The target was UPF0311 protein OXB_2691 from Bacillales.

Target sequence: MAYFEAPRLTFLFDLELQVEKAHLPGTTPIGTRRIIRVEGGRFGGGDVSGKVIPGGDDWITVREDGTIIQDVRILLQTDDEELIMMSYRGIRTGPKEVLARLDRSEEVAVDEYYFRTNPVFETASEKYDWLNKRIFVSTGQRLATGVKYSVYQVD

Starting minibinder sequence: GERIEFKSLEDMFDAVYKVLRRREEEGVNYSQFADQLQSGTEEGLQIVLANMPPEDLAEAMRLYAEMQ

Predicted structure:
Amino acid sequence: MAYFEAPRLTFLFDLELQVEKAHLPGTTPIGTRRIIRVEGGRFGGGDVSGKVIPGGDDWITVREDGTIIQDVRILLQTDDEELIMMSYRGIRTGPKEVLARLDRSEEVAVDEYYFRTNPVFETASEKYDWLNKRIFVSTGQRLATGVKYSVYQVD
Amino acid sequence: GERIEFKSLEDMFDAVYKVLRRREEEGVNYSQFADQLQSGTEEGLQIVLANMPPEDLAEAMRLYAEMQ
């Protein structure tokens, strides 16, 4: 038995990012790197909504086993024009057979691989100050030209 | 299938991006193309082209031709 019940999750918003094709610095002593610029996007479907301001990036490390580690910083603007900084690390991985099908651009269902992130928000907004004081998680799904997430607060 | 011949890699990427993004905005699930398209390489692009639905490929080829 665990000491505590599992935390509950409350839906925050869906987020969709539009991305450019990667810049490929190549393999360094840290790993194989891909840099993907965020062109924009939108978030909504919950109590907080707005757009993604262009100019953020995902600084990806690809591990030898094909595991993708994301390191993302983006700027959100709410519909009432407050600014929220969002940063997250992500892990994307799956069975070797699933990863091979993706390499061949063969169809793979979203539940055949693991894609999770730990968003951190930062804002000077009094209205959205509560975002500074919570832990969040997300489930991601890749798009051909972007990525979408459902973001949840850990209660 | 056969490799697709083209003179401009950048223009072909732009055409494919436009088509697939539009389809995804319409709700189509093209997540299988993410890794190869976003790689930015010609080999990745050829894999995407070989696996695109025929109507989307045809539209990408039309857009590419307009860029020339």

All structures and binding outcomes described here came from computation, and none was measured in an experiment.

The first candidate carried the swap F13->E in helix 1 of the binder, and it ranked better than the starting design. Phenylalanine had only packed against target K21, whereas glutamate formed a salt bridge with it. A lysine offers both a hydrocarbon stem and a charged tip, and pairing with the tip appeared to be the more useful option here. Elsewhere, binder E25 gained a hydrogen bond to target Q18, and binder Q38 engaged target E20 and K21, although binder Y17 lost its bond to the K21 backbone. This candidate became the template, the design on which further swaps were made.

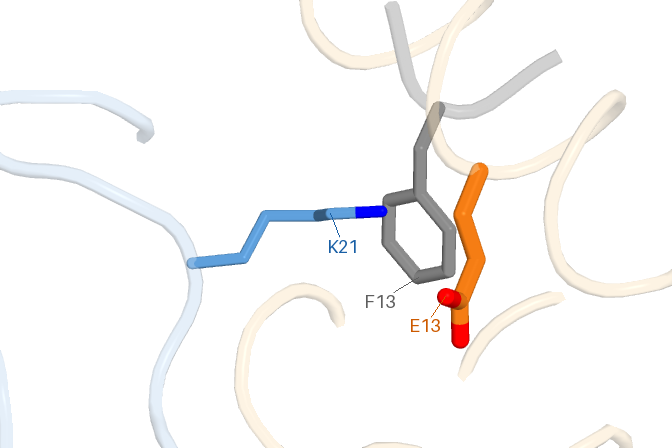
F13->E beside target K21, with the old side chain in gray, the new one in orange and target residues in blue. Each close-up shows one of several predicted models, with close polar atoms joined by dashes; the text counts only contacts that most of the models share.

Q38->V, in helix 2, was predicted to diminish binding. The glutamine had hydrogen-bonded to the backbone of target E20 and A22 while packing on K21 and A22. Valine still touched A22 and also met target R34, but its short, nonpolar side chain could make no hydrogen bonds. The new packing probably did not repay that loss, and Q38 stayed.

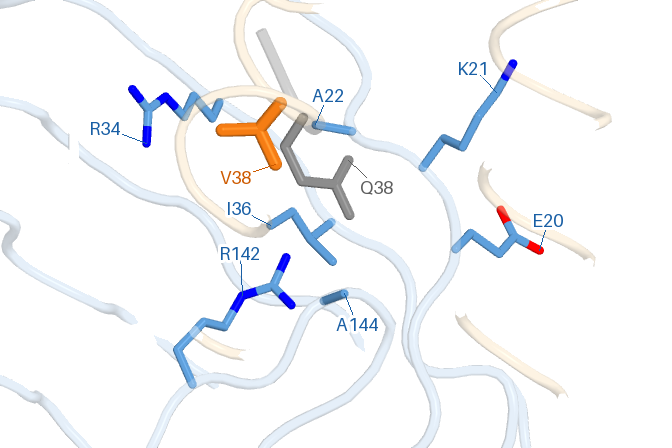
Q38->V among target E20, K21, A22, R34 and R142.

The candidate with D35->G, also in helix 2, ranked worse. In the template, the aspartate formed a salt bridge with target R92, despite lying near the like charge of target D103. The glycine variant could not be placed reliably on the target, so its contacts were unknown. Losing the bridge was a plausible cause, compounded by glycine's tendency to loosen a helix.

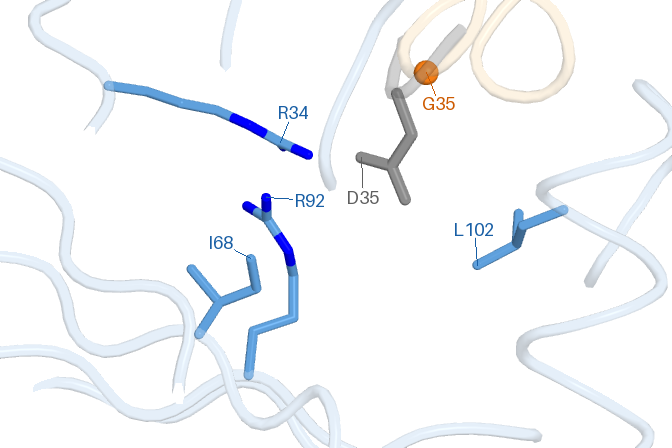
D35->G with target R34, I68, R92 and L102.

Back in helix 1, D14->F lowered the ranking. Like its neighbor E13, binder D14 had formed a salt bridge with target K21, but phenylalanine found no lasting partner. Binder Y17 also stopped packing on K21, and a new bridge from binder D35 to target R34 did not make up the difference. Positions 13 and 14 thus suggested the same lesson from opposite directions: beside this lysine, an acid suited the interface better than an aromatic ring.

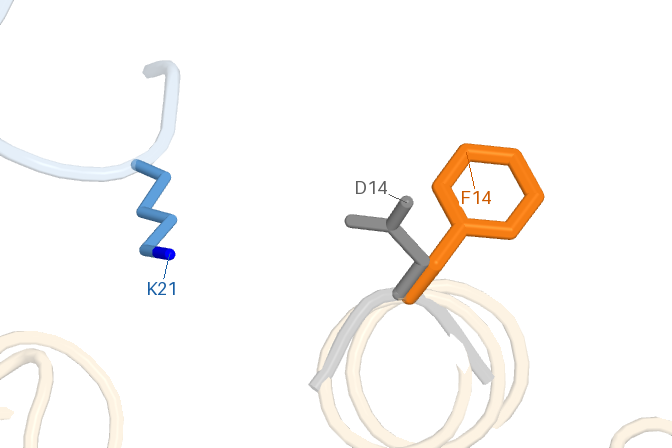
D14->F near target K21.

The next candidate combined Y30->L, in the loop before helix 2, with D35->M, and it ranked below the template. Binder Y30 had only grazed target L143 and A144, while D35 had supplied the salt bridge to target R92. No dependable model of the new complex emerged. Methionine could not have kept the bridge, but with both swaps present, the drop could not be assigned to either.

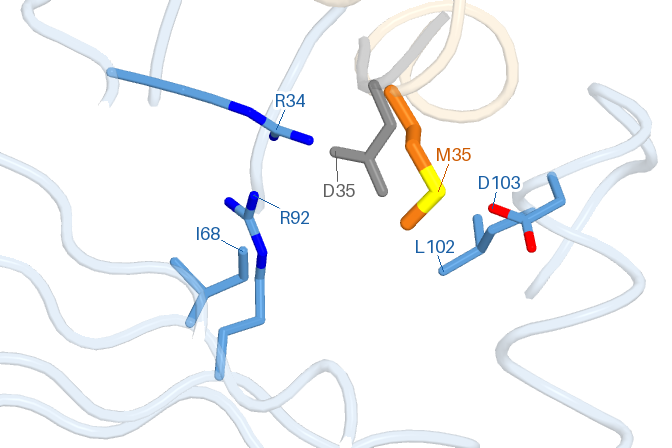
D35->M with target R34, I68, R92, L102 and D103.

E25->P, in helix 1, was predicted to diminish binding greatly. The glutamate had hydrogen-bonded to target Q18, and the position of the proline variant was uncertain. Proline could not make that bond, and it also lacks the backbone NH that continues a helix's own hydrogen bonding. The swap may therefore have cost both a contact and the local shape of the helix. The template kept E25.

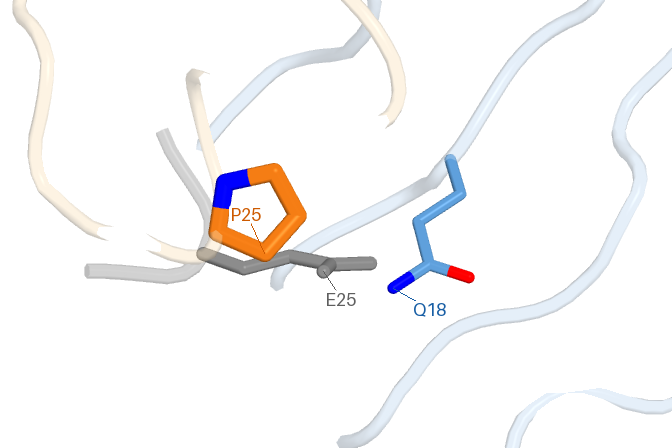
E25->P beside target Q18.

With Y17->R in the same helix, the candidate ranked far worse. The tyrosine had packed on target E20, K21 and T145 and hydrogen-bonded to the backbone of target V19, using both its flat ring and its polar character. The arginine variant yielded no trustworthy arrangement. A flexible, positively charged chain was presumably a poor substitute for the ring, especially next to the positive charge of K21.

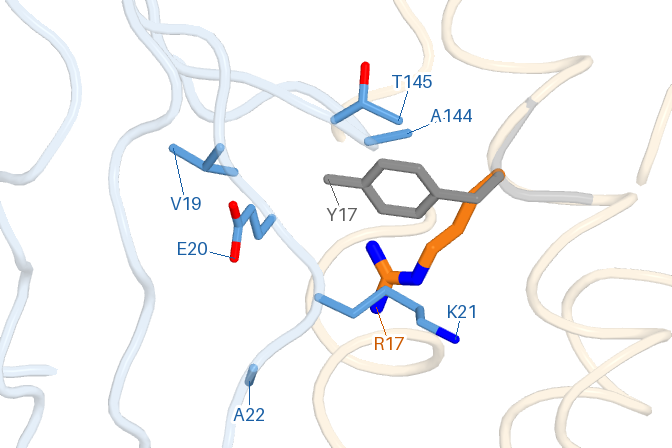
Y17->R, with the variant laid onto the earlier design's pose, among target V19, E20, K21 and T145.

Pairing E25->K with S31->L, near the start of helix 2, gave a worse ranking. Lysine lost the hydrogen bond to target Q18 and made no stable contact in its place. Leucine left the serine's partner, target L143, and packed instead on target L102, V108, Y113 and R142. Meanwhile, binder Y17 lost its hydrogen bond to target V19, and binder R21 lost its bonds to target T145. Neither swap could be blamed alone, but the example showed that added hydrophobic packing can come with losses elsewhere in an interface.

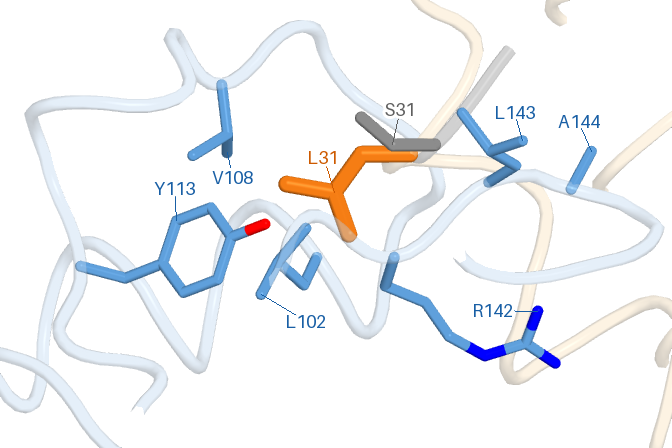
S31->L among target L102, V108, Y113, R142 and L143.

I47->A, in helix 3, left the ranking essentially unchanged. Isoleucine had packed on target R104, while alanine only brushed D103, R104 and S105 of the target. Binder Q32 also lost its backbone hydrogen bond to S105. These contacts seemed to contribute little, since they could be weakened without an evident penalty. With nothing gained, the template retained I47.

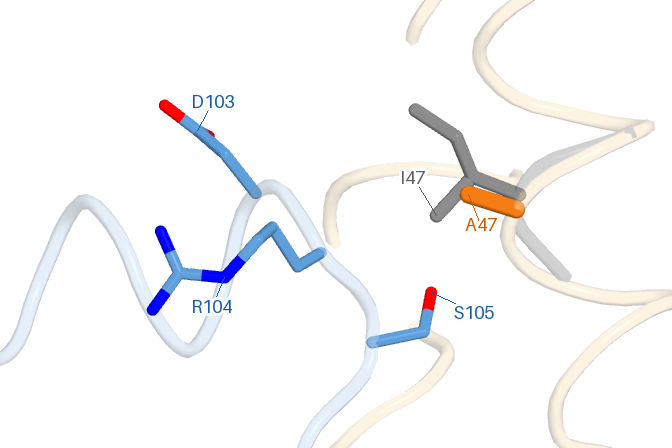
I47->A near target D103, R104 and S105.

A candidate bearing both N29->H and F33->S ranked far below the template. Binder N29, in the loop before helix 2, had made only glancing contact with target Q141 and L143. Binder F33, within that helix, had packed on target S105. The variant could not be positioned with confidence. Replacing a large ring with serine might have weakened the interface or the binder's own fold, although the histidine could also have contributed.

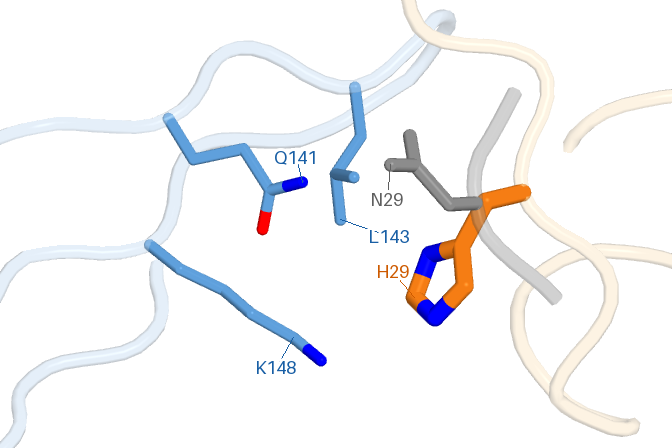
N29->H with target Q141, L143 and K148.

F33->Q on its own was predicted to diminish binding. The phenylalanine's packing against target S105 was the only contact directly at stake, and the model offered no reliable picture of what replaced it. Both polar substitutes at this position had now appeared in poorer candidates. That pattern suggested a need for hydrophobic bulk, even though the target partner was a small polar residue.

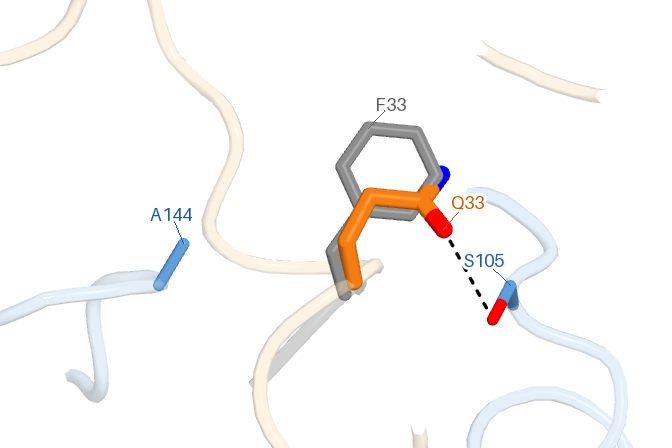
F33->Q near target S105 and A144.

Enlarging another helix 2 residue, through L37->W, also produced a worse ranking. Leucine had rested against target A144, and how the tryptophan variant sat on the target remained unresolved. Both side chains are hydrophobic, so size and shape were the likelier problem. The rigid indole may not have fitted where the smaller leucine did, and L37 was kept.

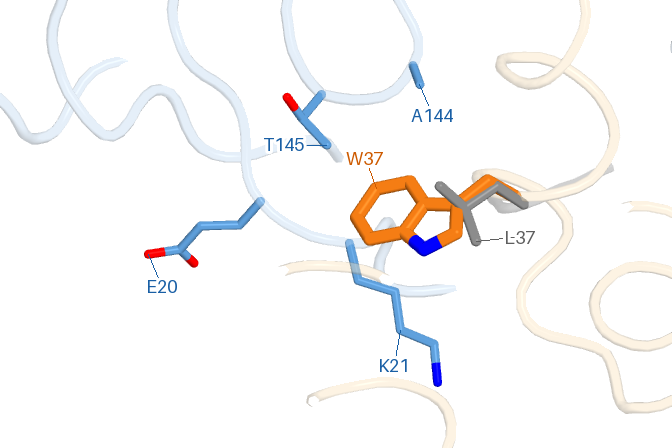
L37->W with target E20, K21, A144 and T145.

E24->A in helix 1 and Q36->K in helix 2 were tried together, and the candidate ranked worse. Binder E24 had packed on target L143 and A144 and hydrogen-bonded to the backbone of A144 and T145, as well as to the T145 side chain. Binder Q36 had packed on target D103 and bonded to its backbone. The new complex was too uncertain to interpret. Alanine could not have maintained the glutamate's hydrogen bonds, which made it a reasonable suspect, but the two effects were not separated.

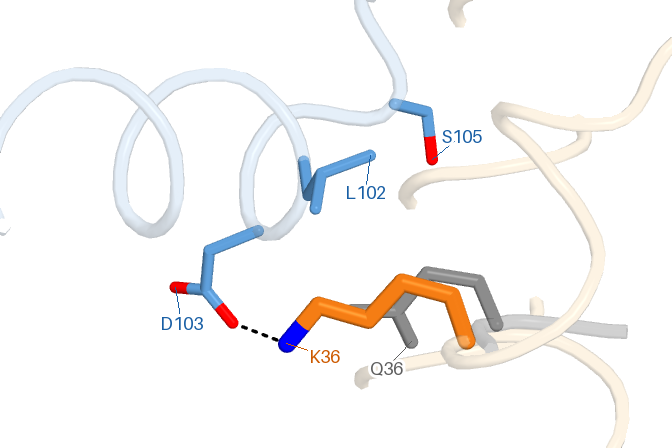
Q36->K near target L102, D103 and S105.

The single swap Q36->P was predicted to boost binding greatly. Proline gave up the hydrogen bond to target D103 but kept packing against it, and the gains appeared nearby. Binder Y30 formed a backbone-to-backbone hydrogen bond with target A144, binder S31 packed on target Q141, and binder A34 packed on target L143. In exchange, binder Q32 left target E106 and E107, and binder Q38 lost its bond to target E20. Proline often bends a helix, and here it may have reshaped helix 2 so that it sat more closely against target residues 141 to 144. This candidate became the template.

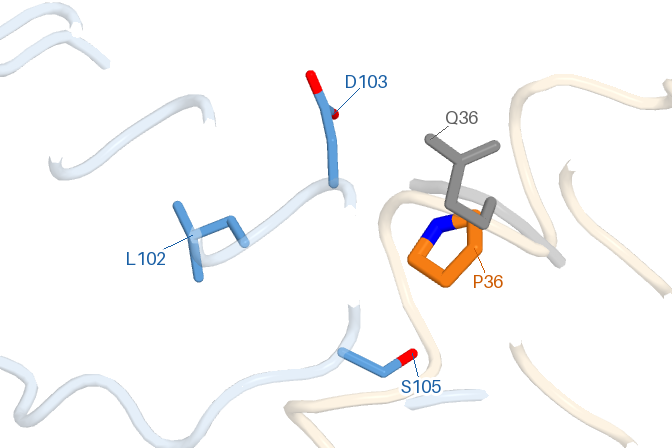
Q36->P with target L102, D103 and S105.

R22->K, in helix 1, ranked about level with the new template. Neither residue held a steady contact with the target, and the swap preserved the positive charge, so little change was chemically reasonable. A hydrogen bond appeared between binder S31 and target Q141, without an evident benefit. The swap was not carried forward.

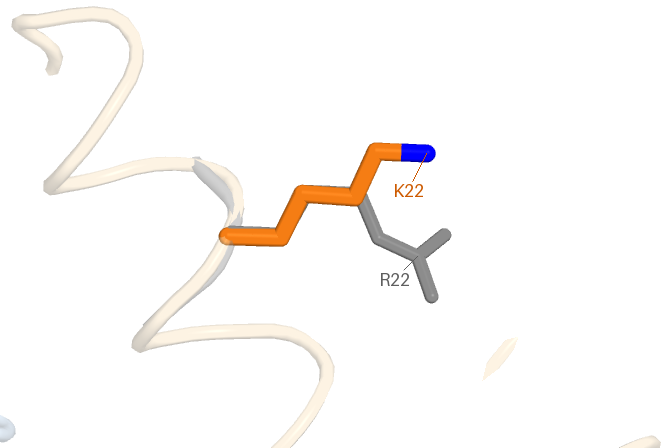
R22->K, with no target residue close enough to be drawn.

D35->M, now tested alone on the proline-containing template, ranked worse. Aspartate had formed its salt bridge with target R92 and packed on target L102. Methionine packed on both residues and removed the like-charge encounter with target D103, yet it offered no charge to R92. Taken with the glycine result, this suggested that the salt bridge was worth more than either the extra packing or the relief from repulsion.

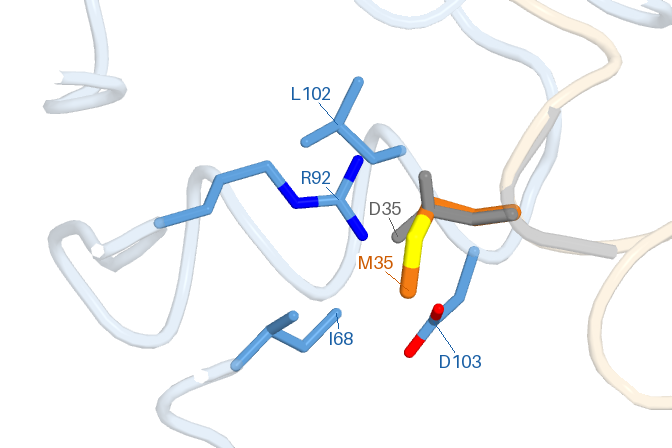
D35->M among target I68, R92, L102 and D103.

Together, K7->N and S39->W were predicted to boost binding. Position 7, in a binder loop, had no consistent target contact before or after. In helix 2, serine had scarcely reached target L24 and R34, whereas tryptophan packed on target D103. That added surface was the visible explanation, but neither swap was tested alone, and removing the lysine's charge might also have mattered. Both swaps entered the template.

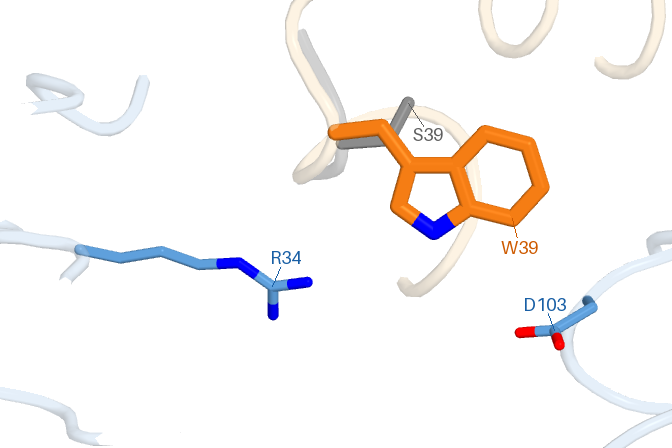
S39->W with target R34 and D103.

The candidate with S31->E ranked far worse than this template. The serine had hydrogen-bonded to target Q141 and packed on Q141 and L143. Glutamate kept a bond to Q141, added one to target Y113, and packed on Y113 and R142, but it no longer touched L143. Further along helix 2, binder A34, L37 and Q38 lost their packing on target L143, A144 and R142, respectively. The longer side chain probably displaced the helix from this stretch. Leucine had likewise traded L143 for Y113 and R142, consistent with a preference for a small residue at position 31.

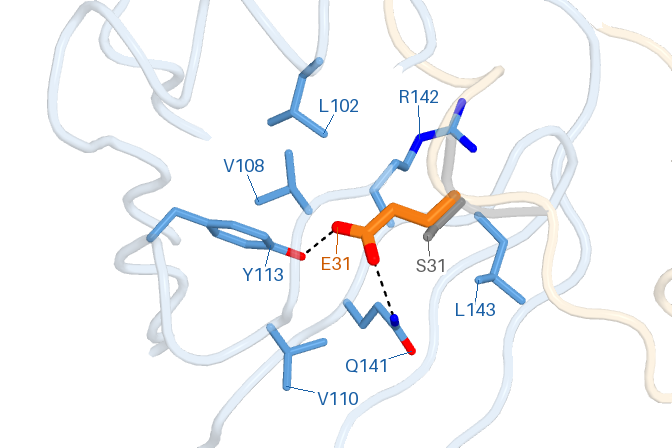
S31->E among target Y113, Q141, R142 and L143.

E25->Y was predicted to diminish binding sharply. Tyrosine made only slight contact with target Q18, where glutamate had formed a hydrogen bond, and binder R21 also stopped packing on Q18. Proline, lysine and tyrosine had all appeared here in poorer candidates, which pointed to a useful role for the glutamate, although the lost contacts alone did not readily explain so large a drop. The template was unchanged.

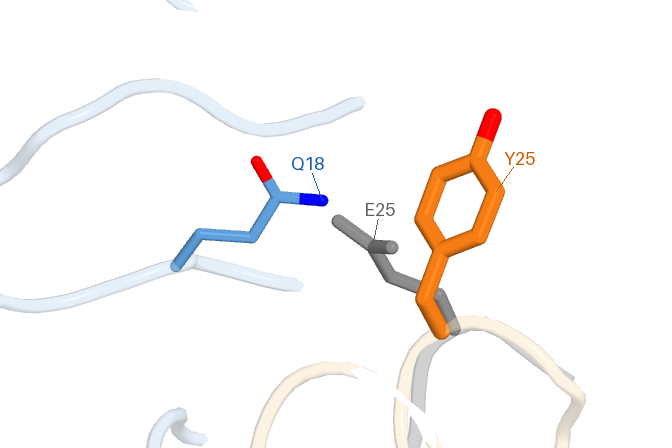
E25->Y beside target Q18.

The best design overall therefore carried K7->N, F13->E, Q36->P and S39->W. It ranked far better than the starting design, and its interface was modelled with confidence.

Final minibinder sequence: GERIEFNSLEDMEDAVYKVLRRREEEGVNYSQFADPLQWGTEEGLQIVLANMPPEDLAEAMRLYAEMQ

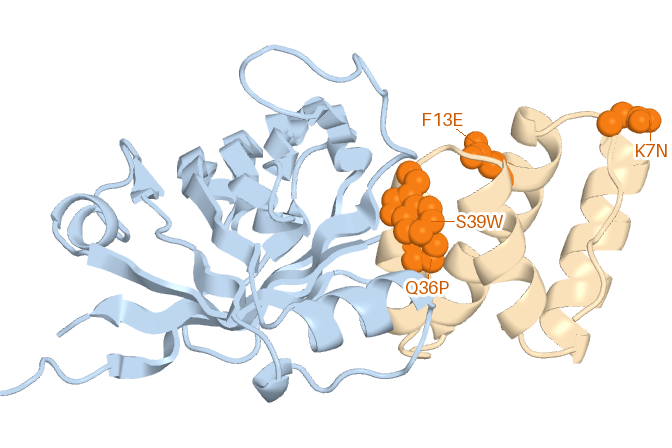
The whole final complex, with the target in pale blue, the binder in pale orange and the side chains that differ from the start as orange spheres.

For this target, the predictions favored a binder whose helix 1 met target residues 18 to 21 with well-placed polar groups. That meant acids at binder positions 13 and 14 for target K21, tyrosine at 17 for packing and backbone hydrogen bonds, and glutamate at 25 for target Q18. Binder R21 and E24 hydrogen-bonded to target T145, and R21 also paired with target E39, although neither binder residue was tested alone.

Along helix 2, the predictions favored a close fit to target residues 141 to 144, with a small serine at binder position 31, leucine at 37 and a hydrogen-bonding glutamine at 38. They also favored phenylalanine at 33 against target S105, an acid at 35 for target R92, proline at 36 and, less certainly, tryptophan at 39 against target D103. Binder positions 22 and 47 tolerated the swaps tried. The changes to avoid were removing the paired acids, replacing the rings at 17 and 33 with polar chains, and adding bulk at 31 or 37. Proline suited position 36 but not position 25, and new contacts were a poor trade when they came at the expense of the existing fit.